A surface made of loops and strands, with many small or polar side chains and only scattered hydrophobic ones, poses a chemical problem: a binder must displace water and make up for the hydrogen bonds lost. The site here, on the afimbrial adhesin AFA-I of Enterobacteriaceae, is such a surface. All structures and effects on binding below were computed, and none has been checked by experiment.

Target sequence: MKKLAIIGATSVMMMTGTAQANFTSSGTNGKVDLTITEECRVTVESKSESFLRSGLVANRHITNLGIQSTGCGTGQRVALKLGAGSYDDTNGAHMTHENGTDKLLVSMGSATGDGTQDGGVYYINRDGNWNGQMVFIVRNDQQHLPTGKYTLNLEGGFWTK

Starting minibinder, 79 residues: GPDFSAMSEEDWRIVDTYFDKVDEGDAAAAEEFVKTWLRLLRKAREKGNRNMEEMAKSMIRFVIRKDPERFGHVEAELQ

Predicted structure:
């Protein structure tokens, strides 16, 4: 390097257009990267339905729940978790009667069929925002069940792989 | 899990609207319900969508069980 205050035969200079006469570049450069993001939020619709017990037949459509999402990005897949009283390894996805004991067995999936169920969690098979519908059906004939209120709990979130 | 991609929002609305009437014994509603599910069954077969095929068969058989005199002949289409 020349002894002069101005540095350089290499492309390691700052991107600015002019040198200062009383400034001598010496040592290493640094930078600050700041990434600003949004919170990944998933909103799940609530629905109420009323069926006759005689209509609890295999593949009967129960309802669709609308799903909205915002701020989800790379590495975040929209996901829906079956909550308390809505999943176990023996029964799979289910609704629990207000008596706390009887279970209505259901199947669920996205209306577009592009997700994966892992235990009590259903996640969409791609990153980022997903707006769509979750479909619930009666799994098999279950007309033996007592009448009354059955509840399924579903929590919106995201799956990180 | 089940693949429902063949169903439009209107398809869901139609089949849900008629299901309760079929369950209550409404023969005119049952004819519309069966027509709709037969169309969906054919579409499911063309696309190889086994979930929708089984769903359509289940719904049509529900109608056949309710009124076998009127709808028993439809069983031949379900194979």
């Amino acid at each position: 390097m020349k002894k002069l205050a101005i540095i350089g035969a290499t492309s390691v200079m700052m991107m600015t257009g002019t040198a200062q006469a009383n400034f001598t570049s010496s040592g290493t450069n640094g930078k600050v990267d700041l990434t600003i993001t949004e919170e990944c939020r998933v909103t799940v619709e609530s629905k109420s339905e009323s069926f006759l017990r005689s209509g609890l037949v295999a593949n009967r459509h129960i309802t669709n729940l609308g799903i909205q999402s915002t701020g989800c990005g790379t590495g975040q897949r929209v996901a829906l978790k079956l909550g308390a009283g809505s999943y176990d390894d023996t029964n799979g996805a289910h609704m629990t009667h207000e008596n706390g004991t009887d279970k209505l067995l259901v199947s669920m999936g996205s209306a577009t069929g592009d997700g994966t169920q892992d235990g009590g969690v259903y996640y969409i098979n791609r990153d980022g925002n997903w707006n769509g519908q979750m479909v619930f059906i009666v799994r098999n004939d279950q007309q033996h069940l007592p009448t009354g209120k059955y509840t399924l709990n579903l929590e919106g979130g995201f799956w990180t792989k | 899990g089940p693949d429902f991609s063949a169903m439009s929002e209107e398809d869901w609305r139609i089949v849900d609207t008629y299901f309760d009437k079929v369950d209550e014994g409404d023969a005119a509603a049952a004819e519309e319900f069966v027509k709709t599910w037969l169309r969906l069954l054919r579409k499911a077969r063309e696309k190889g969508n086994r979930n929708m095929e089984e769903m359509a068969k289940s719904m049509i058989r529900f109608v056949i069980r309710k009124d076998p005199e009127r709808f028993g002949h439809v069983e031949a289409e379900l194979q």

The binder's first helix lay against target S54 through H61, its third helix met target V57 and N59, and its N-terminal loop reached target S107, A111, T112, V135 and I137. Each candidate mutated the best binder so far, called the reference, and replaced it only if superior.

## Candidate 1: E9K

E9K left the score essentially unchanged. Neither glutamate nor lysine at this first-helix position made steady contact with the target, which probably explains why reversing the charge mattered so little.

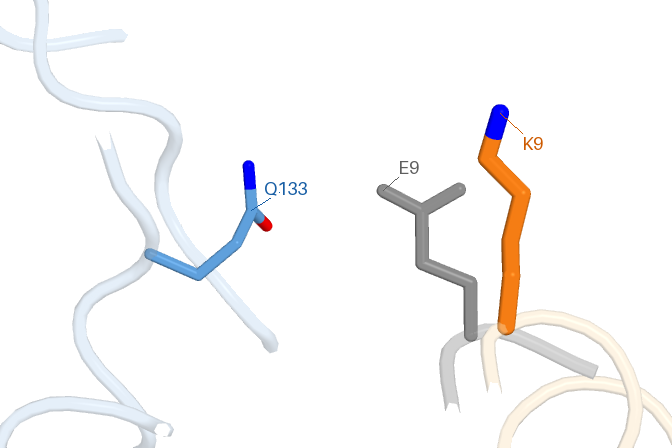
E9K near target Q133, with the old side chain gray, the new one orange and target residues blue. Dashes in these pictures mark polar contacts in a single prediction; the text counts only contacts that most of the models share.

## Candidate 2: G1A+D3E+D23P

G1A+D3E+D23P was far inferior by the score, and no reliable binding arrangement emerged. Binder G1 and D3 had only grazed the target, whereas D23 had hydrogen-bonded to target S54 and the G55 backbone. Proline cannot reproduce those bonds and tends to disrupt helices, making it the likeliest culprit, though it was not tested alone.

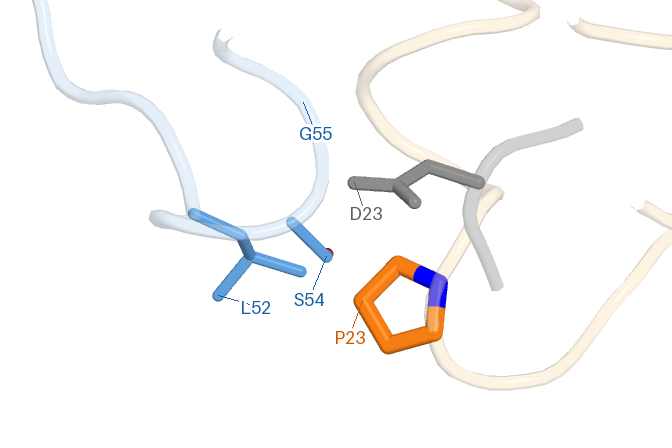
D23P laid onto the reference pose, beside target L52, S54 and G55.

## Candidate 3: D16Q

With D16Q, the design became markedly inferior. Binder D16, in the first helix, had both rested against target H61 and hydrogen-bonded to it. Glutamine kept the contact but lost the bond, suggesting that a longer, neutral side chain suits this imidazole poorly.

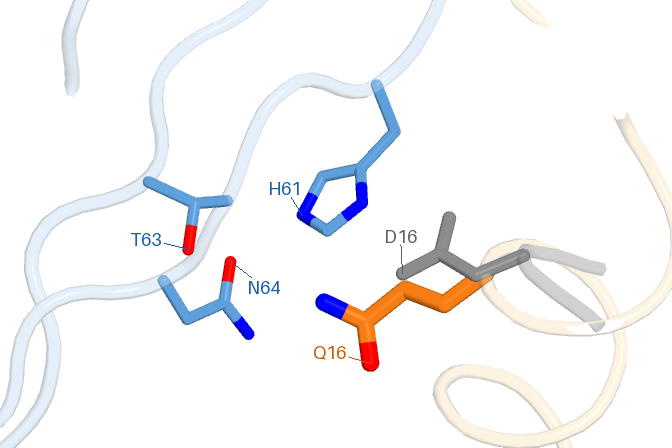
D16Q with target H61, T63 and N64.

## Candidate 4: D3A+D23S+M55L

The score placed D3A+D23S+M55L far below the reference. Binder S23 lost the bonds to target S54 and G55, perhaps for lack of reach, while A3 lost its light contacts and L55 only brushed target N59. The binder shifted, and a new salt bridge from its R65 to target D141 did not make up the difference.

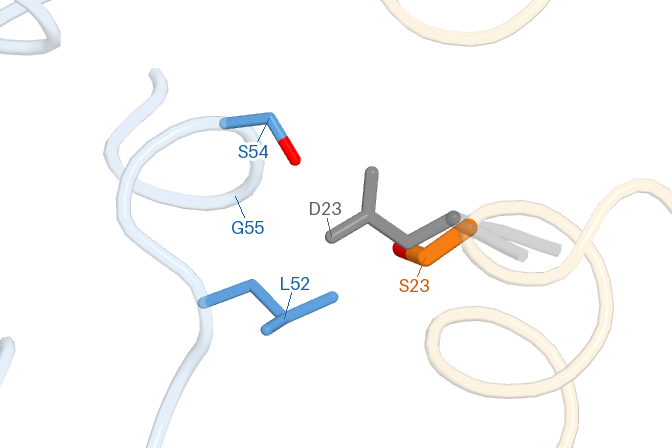
D23S with target L52, S54 and G55.

## Candidate 5: P2Q+D16Q+F19L

P2Q+D16Q+F19L proved greatly inferior and could not be placed with confidence. Binder P2 had lain against target S107, and the F19 ring had covered target G55, V57 and R60. Leucine offers less flat surface, but D16Q was already costly alone, so the other mutations could not be judged.

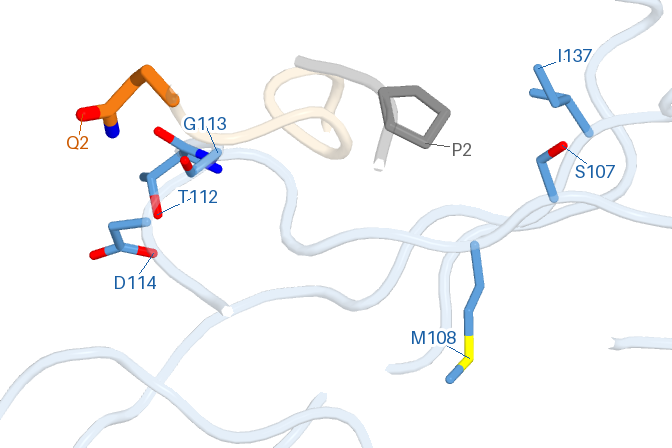
P2Q laid onto the reference pose, near target S107, M108 and I137.

## Candidate 6: P2M+F4Q+S5I

P2M+F4Q+S5I came out about level with the reference. The binder's loop gave up P2 against target S107, F4 against target A111, V135 and I137, and the S5 backbone bond to target A111. Only glancing contacts replaced them, and binder W12 and M59 lost packing too. The contacts do not explain why this cost so little.

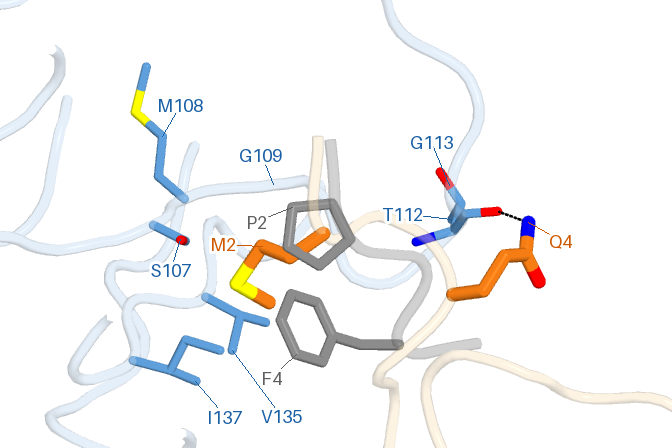
F4Q and P2M near target S107, T112, V135 and I137.

## Candidate 7: F4V+S5L+D16Q

By the score, F4V+S5L+D16Q was much inferior, with no dependable model of the complex. Valine shrank the side chain that had covered target V135 and I137, and leucine replaced a small polar neighbor of target T112. Since the loop had tolerated other changes, D16Q was the more plausible cause.

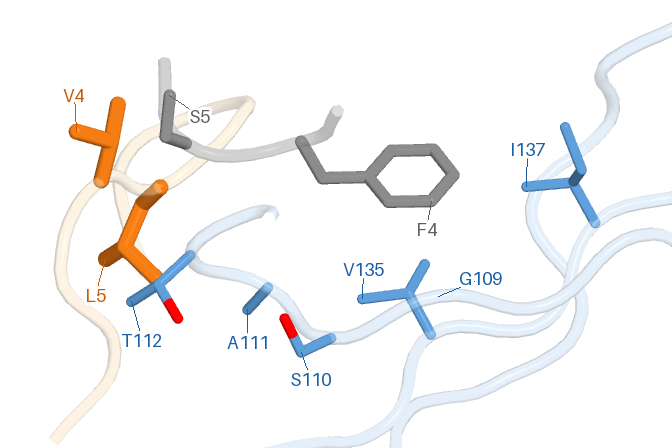
F4V and S5L laid onto the reference pose, near target A111, T112, V135 and I137.

## Candidate 8: F4Y+S5T+D16M

F4Y+S5T+D16M was inferior by a wide margin, and its placement was uncertain. The loop mutations were conservative, adding a hydroxyl and a methyl group. Methionine, however, is a poor hydrogen-bond partner for target H61, so losing binder D16 may again have dominated.

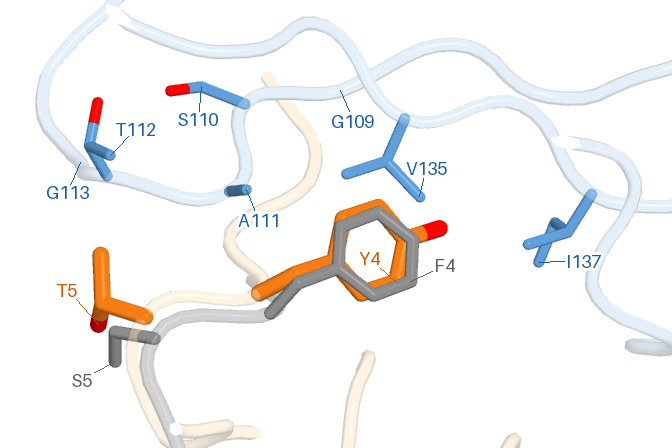
F4Y and S5T near target A111, T112, V135 and I137.

## Candidate 9: D3Q+E9Y+F62Y

For D3Q+E9Y+F62Y, the result was far inferior, without a trustworthy pose. Binder D3 and E9 had made little or no contact, while F62, in the third helix, had leaned on target V57. Tyrosine may have brought a hydroxyl into nonpolar surroundings, but no variant isolated that effect.

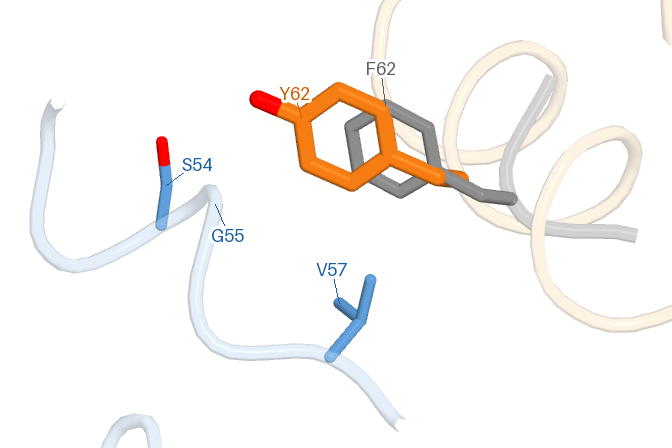
F62Y with target S54, G55 and V57.

## Candidate 10: W12Q

W12Q made the design sharply inferior by the score. The indole of binder W12 had spanned target H61 and V135 from the first helix. Glutamine traded both contacts for a hydrogen bond to target N64, apparently a poor substitute for a broad aromatic face.

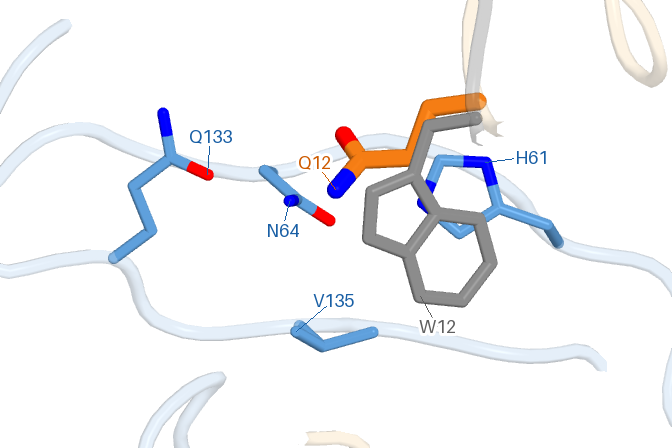
W12Q with target H61, N64, Q133 and V135.

## Candidate 11: A27P

A27P was neither superior nor inferior to any clear degree. This second-helix position had no steady target contact before or after. It lies near the start of the helix, where proline is often tolerated.

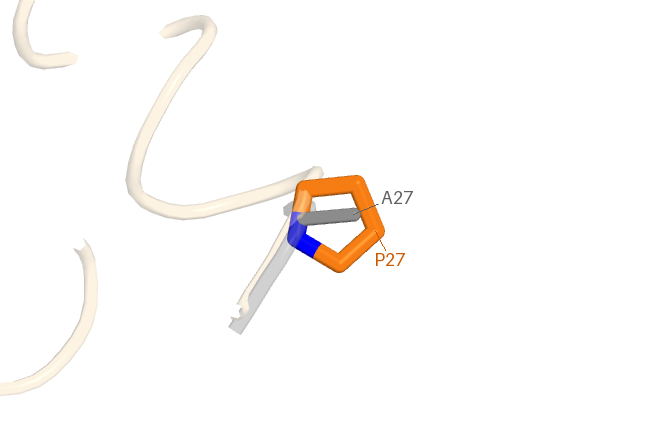
A27P, with no target residue close enough to draw.

## Candidate 12: D16N

The score rated D16N plainly inferior. Asparagine retained both the hydrogen bond and the packing with target H61, so lost contacts cannot account for the result. It nearly matches aspartate in shape but is neutral, which suggests that charge mattered near target H61 and R60. Its smaller penalty than glutamine's suggests that length mattered too.

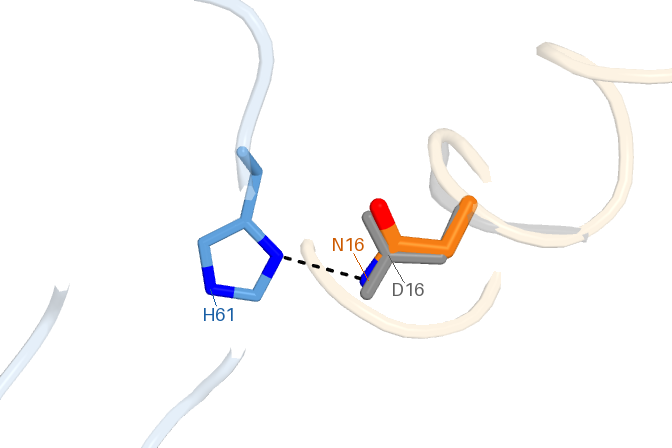
D16N beside target H61.

## Candidate 13: P2E+S5W+L40A

P2E+S5W+L40A roughly tied with the reference. In a shifted pose, binder W5 lost the backbone bond to target A111 but spread over target S107, M108, G109, V135 and I137, taking the last two from binder F4. One aromatic ring seems to have stood in for another. Binder E2 only skimmed target G113, and position 40 remained out of contact.

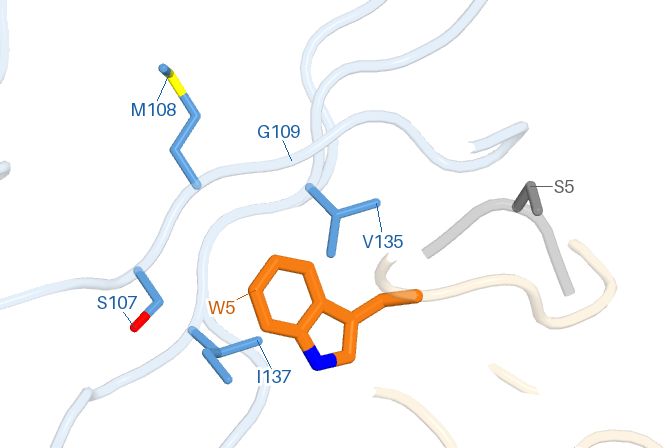
S5W with the old binder laid onto the new pose, near target S107, M108, G109, V135 and I137.

## Candidate 14: P2L

P2L was plainly superior by the score and became the reference. Where proline had rested on target S107, binder L2 formed backbone hydrogen bonds with target M108 and S110. Binder F4 also bonded to the S110 backbone, and G1 to target Q117, although a little packing was lost.

Replacing proline frees a backbone NH, which may have helped the loop pair with the target's strand. That cannot be the whole explanation, since methionine and glutamate had made no such bonds in their multiply mutated candidates.

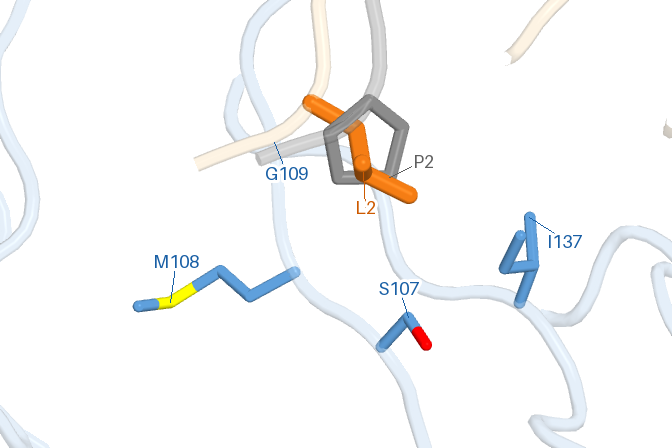
P2L with target S107, M108, G109 and I137.

## Candidate 15: L2S+E54T+M55T

Against this reference, L2S+E54T+M55T was strongly inferior. Binder S2 lost the backbone bonds to target M108 and S110, again suggesting that a free NH was insufficient. In the third helix, T54 still only grazed target N59, while T55 kept that neighbor but lost methionine's contact with target H61. Threonine also favors helices less, so the blame could not be assigned.

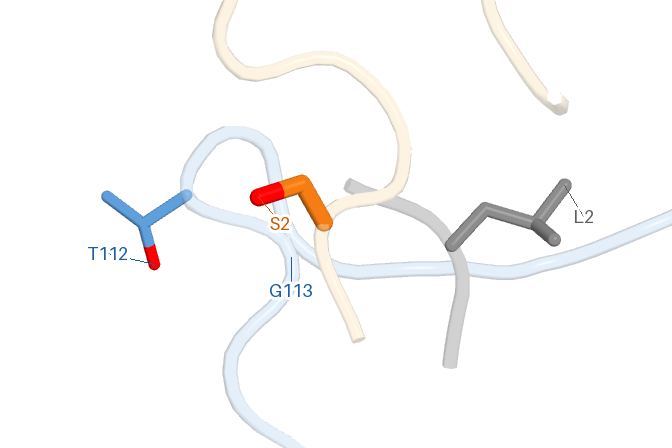
L2S with the old binder laid onto the new pose, near target T112 and G113.

## Candidate 16: D23E+E32I+M59Q

D23E+E32I+M59Q earned a plainly superior score and took over as the reference, with P2L retained. Binder D23 had by then been bonding only to target S54; the longer E23 also reached the target G55 backbone. Binder Q59 exchanged methionine's packing on target R60 for a hydrogen bond to the target A58 backbone. Position 32 made no steady contact either way. Both new bonds plausibly helped, but the gain belonged to the set.

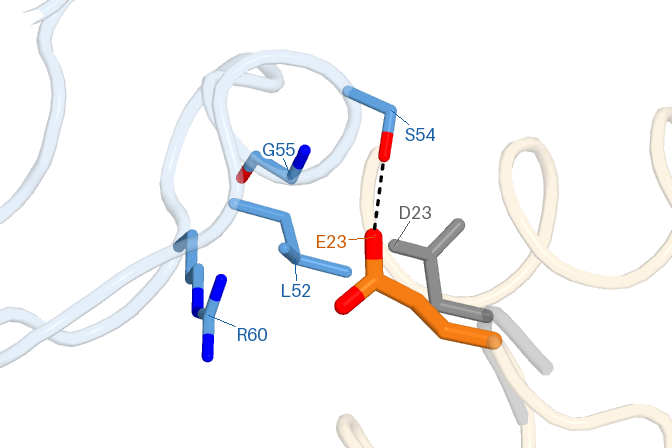
D23E with target L52, S54, G55 and R60.

## Candidate 17: W12Y+E23Q+E54M

W12Y+E23Q+E54M ranked as heavily inferior, and the model found no convincing pose. Tyrosine reduced the ring that had covered target H61 and V135, and glutamine removed the charge facing target S54 and G55. Either could have hurt, while binder E54 had been only a marginal neighbor of target N59.

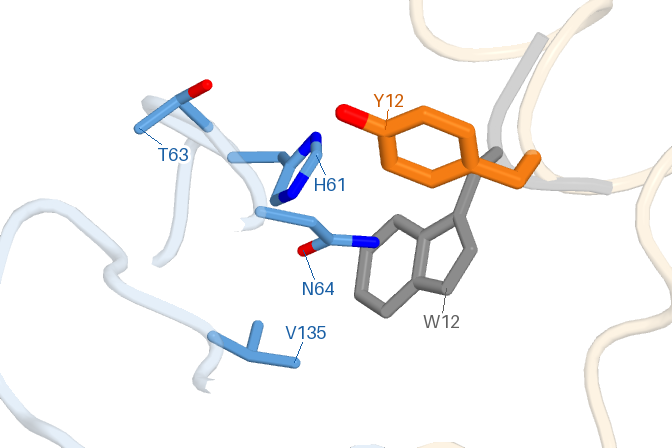
W12Y laid onto the reference pose, near target H61, T63, N64 and V135.

## Candidate 18: Q59A

Q59A was clearly inferior by the score. Alanine could not hydrogen-bond to the target A58 backbone, and the distant binder L2 and F4 also lost their backbone bonds to target S110. This supported a role for glutamine, though it did not measure its advantage over the original methionine.

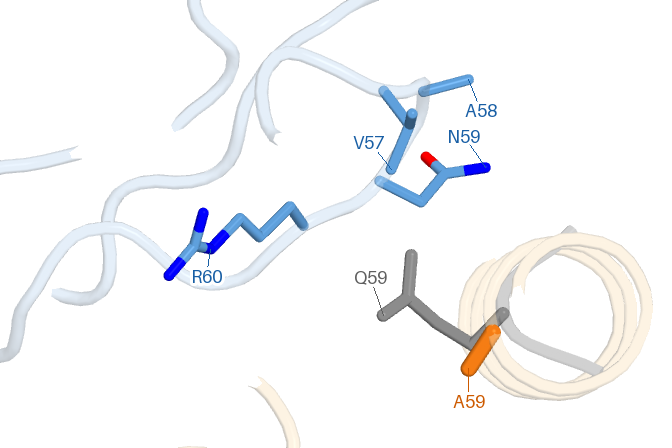
Q59A with target V57, A58, N59 and R60.

## Candidate 19: D3N+S5T+S58M

A far inferior score followed D3N+S5T+S58M, which had no well-defined placement. Binder D3 had lain against target G113, S5 had paired with the target A111 backbone, and S58 had hydrogen-bonded to target N59. Methionine puts bulk in place of that last hydroxyl, a possible cause that was not separated from the loop mutations.

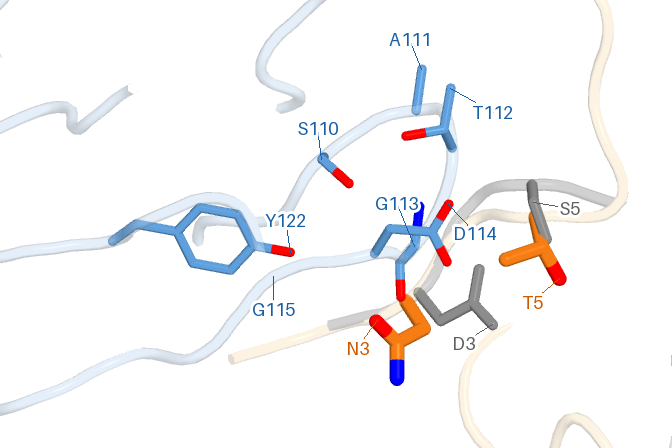
S5T and D3N near target S110, A111, T112 and G113.

## The resulting design

The best design was candidate 16, carrying P2L+D23E+E32I+M59Q. It was far superior to the start by the score, and its interface was predicted with confidence.

Final sequence: GLDFSAMSEEDWRIVDTYFDKVEEGDAAAAEIFVKTWLRLLRKAREKGNRNMEEMAKSQIRFVIRKDPERFGHVEAELQ

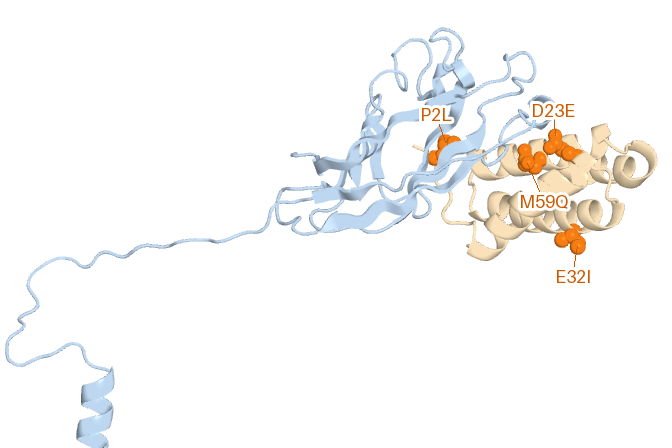
The final complex, with the target pale blue, the binder pale orange and side chains that differ from the start as orange spheres.

The predictions favored a first helix with a large aromatic, W12, across target H61 and V135, and a short carboxylate, D16, at target H61. Single mutations supported both. They also favored an acid at binder position 23 for target S54 and G55, and glutamine at 59 for the target A58 backbone. In the N-terminal loop, leucine at 2 accompanied backbone pairing with target M108 and S110.

Other binder contacts persisted but were never tested alone: F19 over target G55, V57 and R60, F62 on target V57, the D20 salt bridge to target R60, and the S58 bond to target N59. Binder F4 covered target V135 and I137, though earlier loop variants did without that contact.

The predictions argued against neutralizing binder D16, replacing W12 with a smaller polar residue, or trimming Q59 to alanine, and less directly against removing the acid at 23.